Minibinder variants against a Halomonas phosphatase domain-containing protein

The target is a phosphatase domain-containing protein from Halomonas.

Target sequence: MSGQILFLREWGISLRRPWPRRAEAHKRDLIDRMLALYHDMPCILIGDSGQHDPEVYTEVVKAYPTRIKAIYIRRVDKDPQREEAIQRLRDELAHTDCELVLAADSILIAKHAYSKGDISARGLQAVQRDVDAHHHDPE

Starting binder sequence: QEPLPLPPPPPEPTEEDKKEGREPILYLIAFNVTKKERKEVEKAAKKLRKKIKAEGIMDPSDNLRIALGVLELLLRRRAEEAAQ

All structures and changes in binding described here are predictions, and none has been measured.

The first variant mutates the starting binder, the initial baseline, with P3A, L26F and E72T, and the calculation is indifferent to it. F26, on the binder's second strand, keeps leucine's backbone hydrogen bonds to target P42 and I44 and stays among target M34, Y38 and M41. T72, on the third helix, replaces a salt bridge to target R74 with a hydrogen bond, and A3 loses a faint contact with target R33.

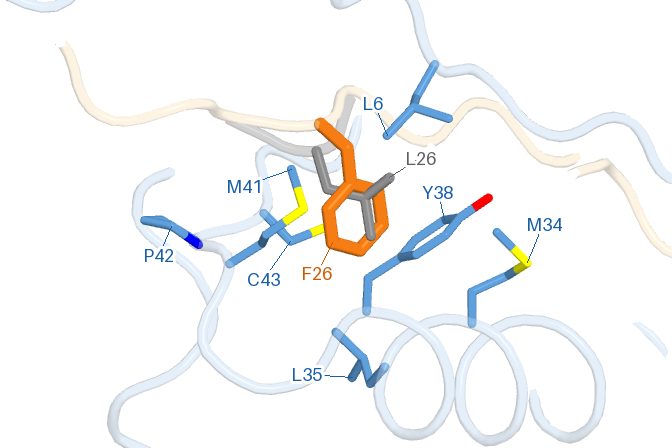
L26F with target M34, Y38, M41 and C43, showing the old side chain in gray, the new one in orange and target residues in blue. These views use one predicted model apiece and draw its polar contacts as dashes; the text counts only contacts that most of the models share.

R38Y, in the second helix, leaves predicted stability about the same. Tyrosine lies against target R9 just as arginine does, so removing the positive charge there brings no evident benefit.

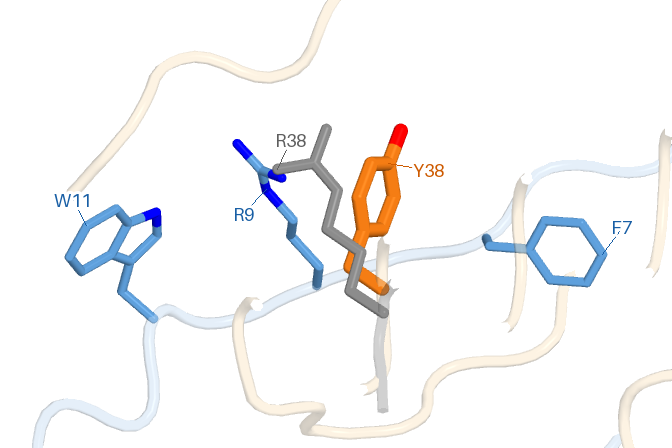
R38Y with target F7, R9 and W11.

L26A is neither favored nor disfavored by the calculation. Alanine gives up most of leucine's side-chain contacts, retaining target Y38, but keeps the backbone hydrogen bonds to target P42 and I44. Strand pairing seems to matter more here than bulk.

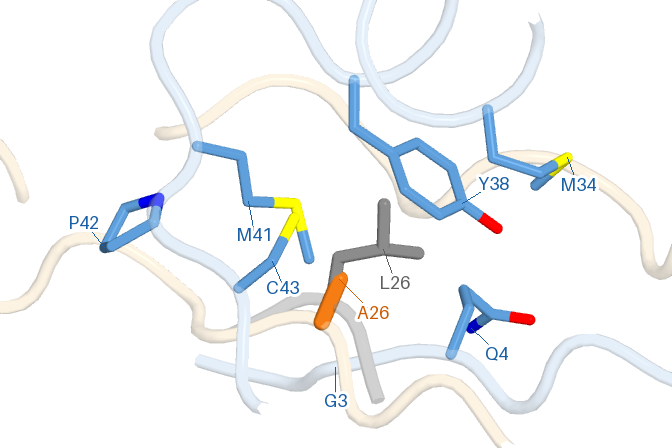
L26A with target M34, Y38, M41 and C43.

Combining L28I, R38L and R76N makes little predicted difference. I28, on the second strand, preserves the backbone bonds to target I44 and I46 and hydrophobic contact with target I31, C43 and L45. The binder settles differently, L38 moves from target R9 to Q4 and L15, and N76 loses target H134.

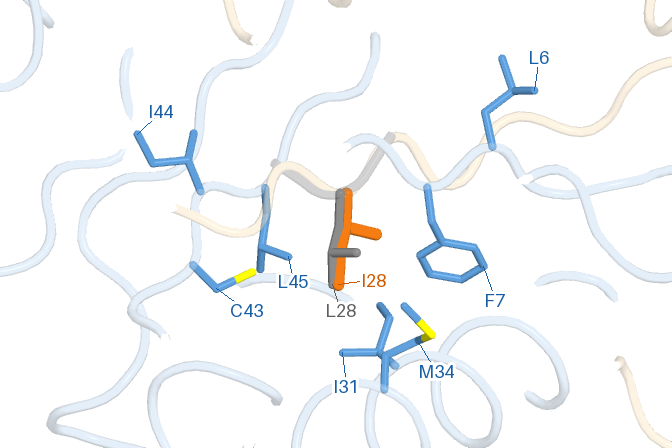
L28I with target I31, M34, C43 and L45.

L71E, in the third helix, is predicted to be roughly neutral. Glutamate rests against target R74 as leucine does, but forms no salt bridge despite the complementary charge.

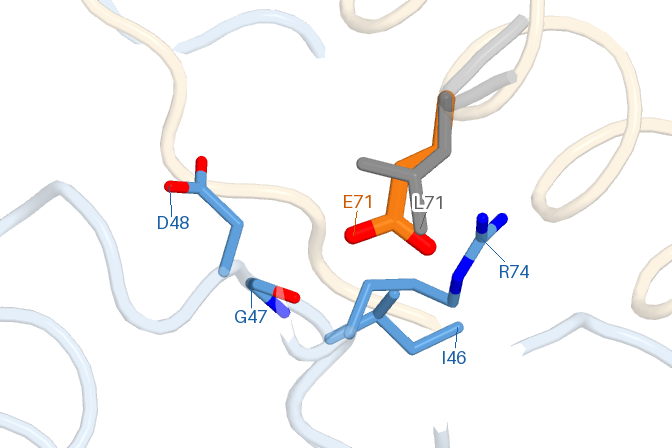
L71E with target D48 and R74.

L64H is predicted to destabilize the complex. Both side chains at this third-helix position touch target I119, so the cost probably comes from chemistry: a polar imidazole ring is a poorer partner for isoleucine than leucine is.

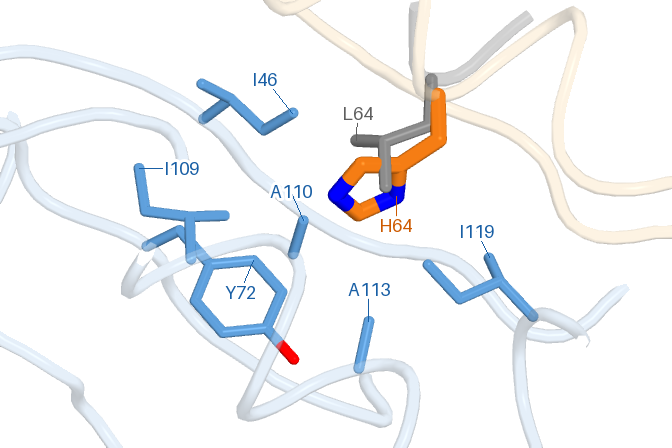
L64H with target I46, I109, A113 and I119.

I29P is favored by the calculation and becomes the baseline. Isoleucine, on the second strand, lies against target I5, F7 and I46 and pairs its backbone with target L6. Proline, which has no amide hydrogen to donate, loses that pairing and only grazes target F7, L8 and I46. The binder repositions, bringing its F31 against target I46. The contacts do not readily explain the gain, which may come from the rearrangement as a whole.

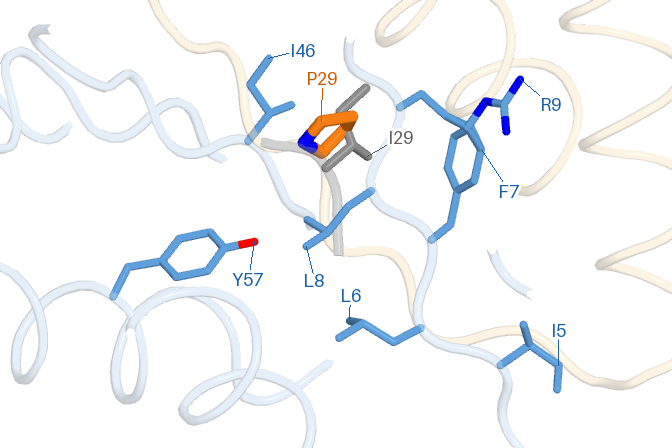
I29P with target I5, L6, F7 and I46.

Adding P5I, F31M and M58I to the I29P baseline has little effect on predicted stability. In a changed binding position, I5 on the first strand meets target G12, where proline only brushes R17. M31 loses phenylalanine's backbone bond to target F7 and its contact with I46. Loop position 58 has no consistent partner with either side chain.

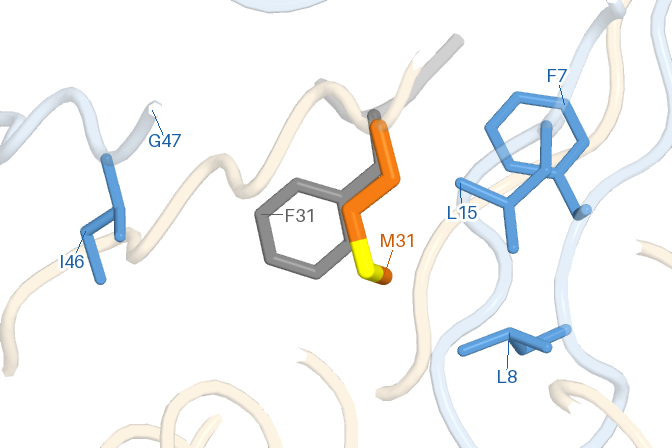
F31M with target F7, L8 and I46.

On this baseline, L26A again comes out about even in the calculation. Alanine loses target E10, M34 and M41 but keeps Y38, C43 and the backbone pairing, further evidence that leucine's bulk is dispensable here.

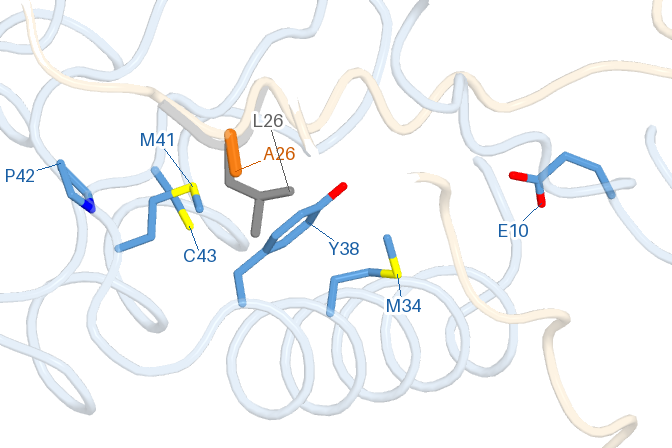
L26A with target E10, M34, Y38 and C43.

The variant with L28E, M58L and R65L is strongly disfavored by the calculation. No reliable binding arrangement emerges, so the new contacts are unknown. L28E puts a charge where leucine sits among target M34, C43 and L45, while R65L removes the third helix's side chain that forms a salt bridge to target D130. Either could be costly, and their effects cannot be separated from each other or from M58L.

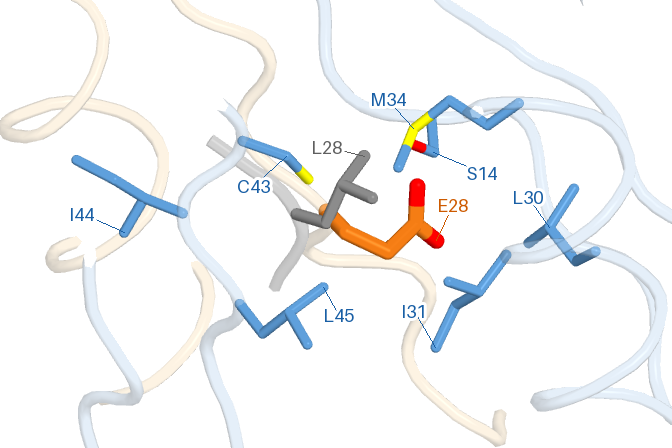
L28E with target I31, M34, C43 and L45.

With N63H, predicted stability is essentially unchanged. Asparagine at this third-helix position hardly reaches target E10, and histidine lies against target Q4 instead, a new contact that appears to add little.

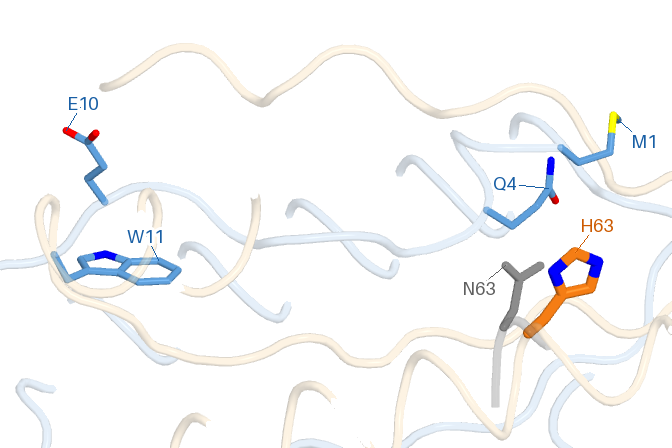
N63H with target Q4 and E10.

Together, L4R, R22H and L64I are predicted to destabilize the complex. As the binder moves, R4 trades side-chain contact with target R33 for a backbone hydrogen bond to it. H22, in a loop, leaves target I119 and S120, and I64 only skims I119 and nearby hydrophobic residues. Looser contact around target I119 is a plausible cause, though no mutation is isolated.

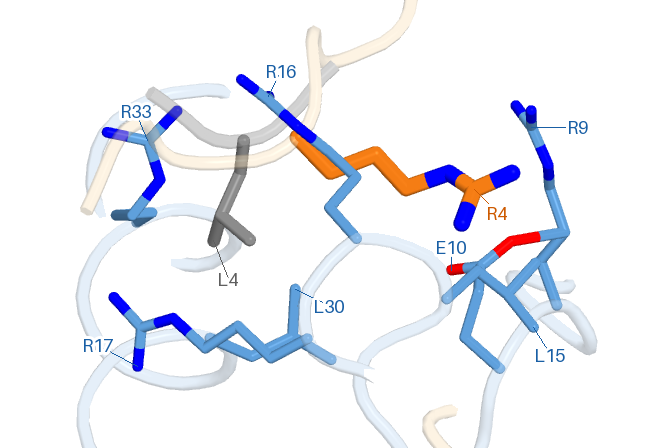
L4R with target R9, L30 and R33.

L28P is predicted to destabilize the complex severely. Leucine fits against target M34, C43 and L45 and pairs its backbone with I44 and I46, whereas proline holds no lasting contact. The binder is displaced, and its L26 also loses the backbone bond to target P42. Proline probably breaks the strand pairing at a central point.

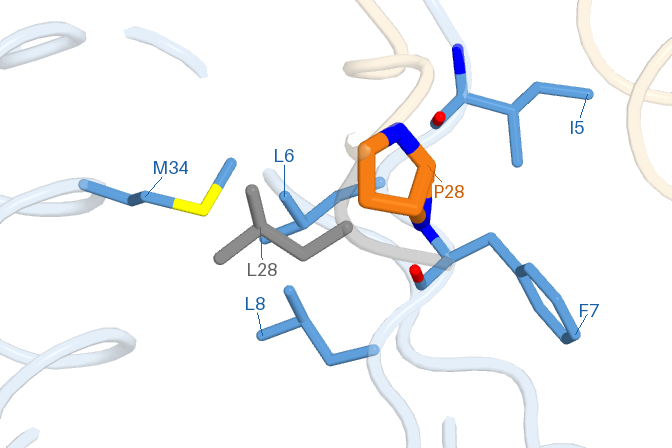
L28P with target I5, L6, F7, L8 and M34, with the old binder superimposed on the new pose.

The calculation disfavors L28T. Threonine still reaches target M34, C43 and L45 and hydrogen bonds to the backbone of I44, but the pairing with I46 is lost. Since isoleucine, also β-branched, is tolerated in an earlier combination, threonine's polarity and smaller size are likelier causes than its branching.

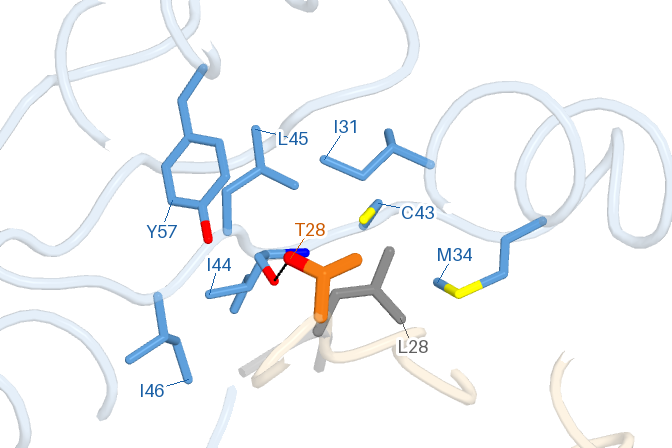
L28T with target M34, C43, I44, L45 and I46.

A variant carrying L26W, K35Y and R76V is disfavored by the calculation. W26 keeps its backbone bonds and, in an altered binding position, reaches target R9 and W11 while losing E10 and M41. Y35, on the second helix, gains only glancing contact with the target's N-terminus, and V76 loses arginine's hydrogen bond to target H134. The contacts single out no one cause.

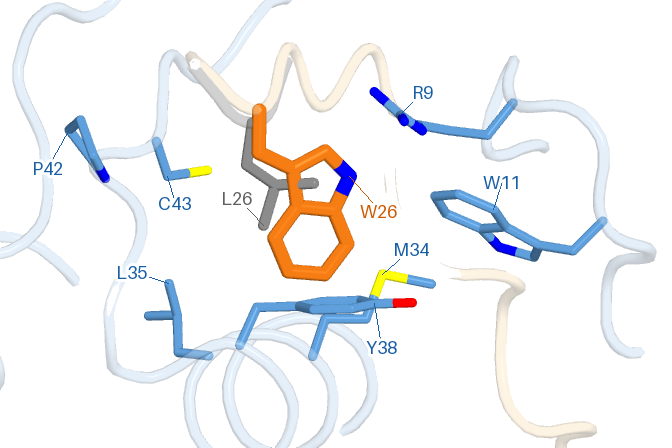
L26W with target R9, W11, M34 and Y38.

I57V neither stabilizes nor destabilizes the predicted complex appreciably. Valine in this loop makes firmer contact with target R122 than isoleucine does, but the conservative swap appears to matter little.

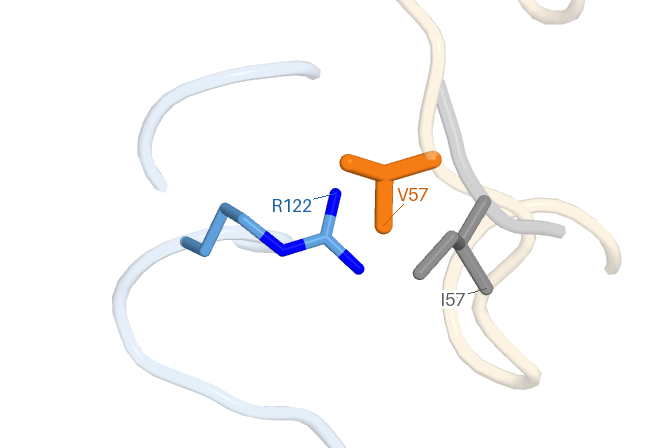
I57V with target R122.

The combination of Y27L, K51R and R76P is predicted to destabilize the complex. L27, on the second strand, keeps target I44 but loses I46 and a backbone hydrogen bond to E10. R51 preserves the salt bridge to target D130, while P76 loses target H134. The binder reorients, and its R65 and E72 lie less closely against target D130 and S106. Proline may disturb the third helix, but the loss at position 27 could also contribute.

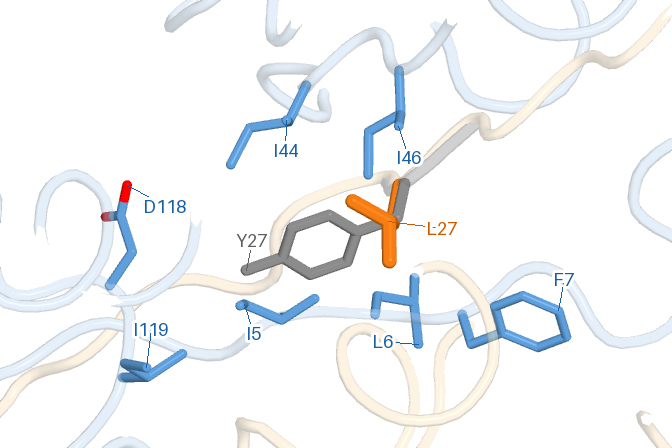
Y27L with target I44 and I46.

P5I, P11V and V70A together are predicted to stabilize the complex, and all are kept. The binder takes a new position in which I5 lies against target L30, I31 and M34, and binder P3 meets target K27 and L30. V11 loses proline's contact with target W11, and position 70 has no stable partner before or after. Covering that hydrophobic helix face is a plausible source of the gain. However, P5I lands elsewhere in the earlier, neutral combination, so it cannot take the credit alone.

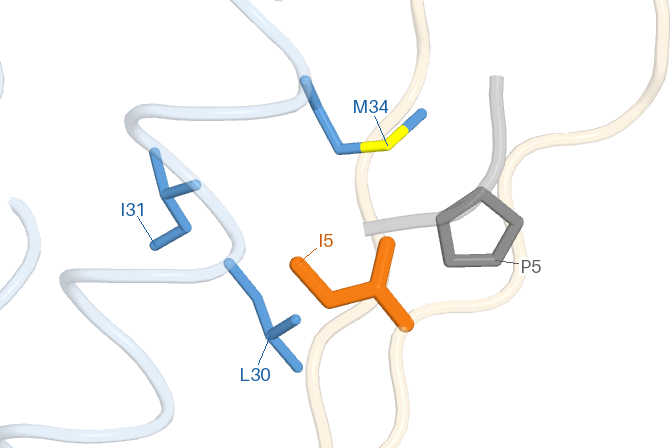
P5I with target L30, I31 and M34, with the old binder superimposed on the new pose.

This last variant is the best overall, carrying P5I, P11V, I29P and V70A. Its interface is confidently predicted, and the calculation favors it over the starting binder by a large margin.

Final binder sequence: QEPLILPPPPVEPTEEDKKEGREPILYLPAFNVTKKERKEVEKAAKKLRKKIKAEGIMDPSDNLRIALGALELLLRRRAEEAAQ

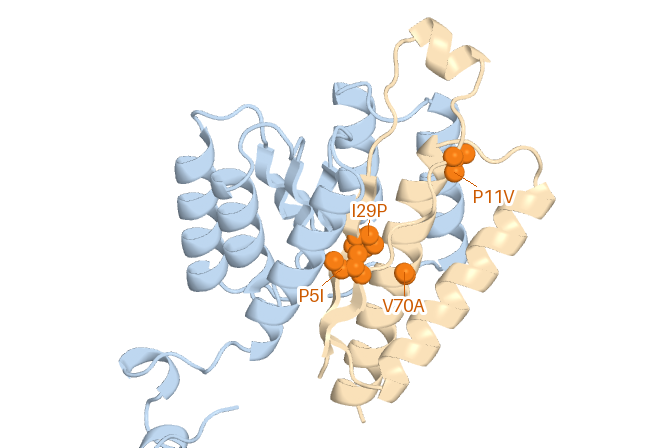
The final complex, with the target in pale blue, the binder in pale orange and side chains that differ from the start as orange spheres.

The predictions favor a binder whose second strand pairs, through positions 26, 28 and 30, with the target backbone at P42, I44 and I46. Position 28 is best served by an aliphatic side chain such as leucine against target M34, C43 and L45. Proline and threonine are disfavored there, and glutamate is suspect. Position 26 tolerates alanine, and proline is favored at position 29 despite its cost next door. The best model also places P3 and I5 on the target helix face around L30.

On the third helix, the predictions prefer leucine to histidine at position 64, against target I119. The best model adds hydrophobic contact from L68 to target I109 and V127 and from L75 to target V76. Salt bridges join binder K51 and R65 to target D130, binder D59 and D62 to target R122, and binder E72 to target R74, although none is tested alone. Single mutations at positions 38, 57, 63 and 71 bring no clear predicted gain. The main things to avoid are broken strand pairing around position 28 and polar side chains at positions 28 and 64.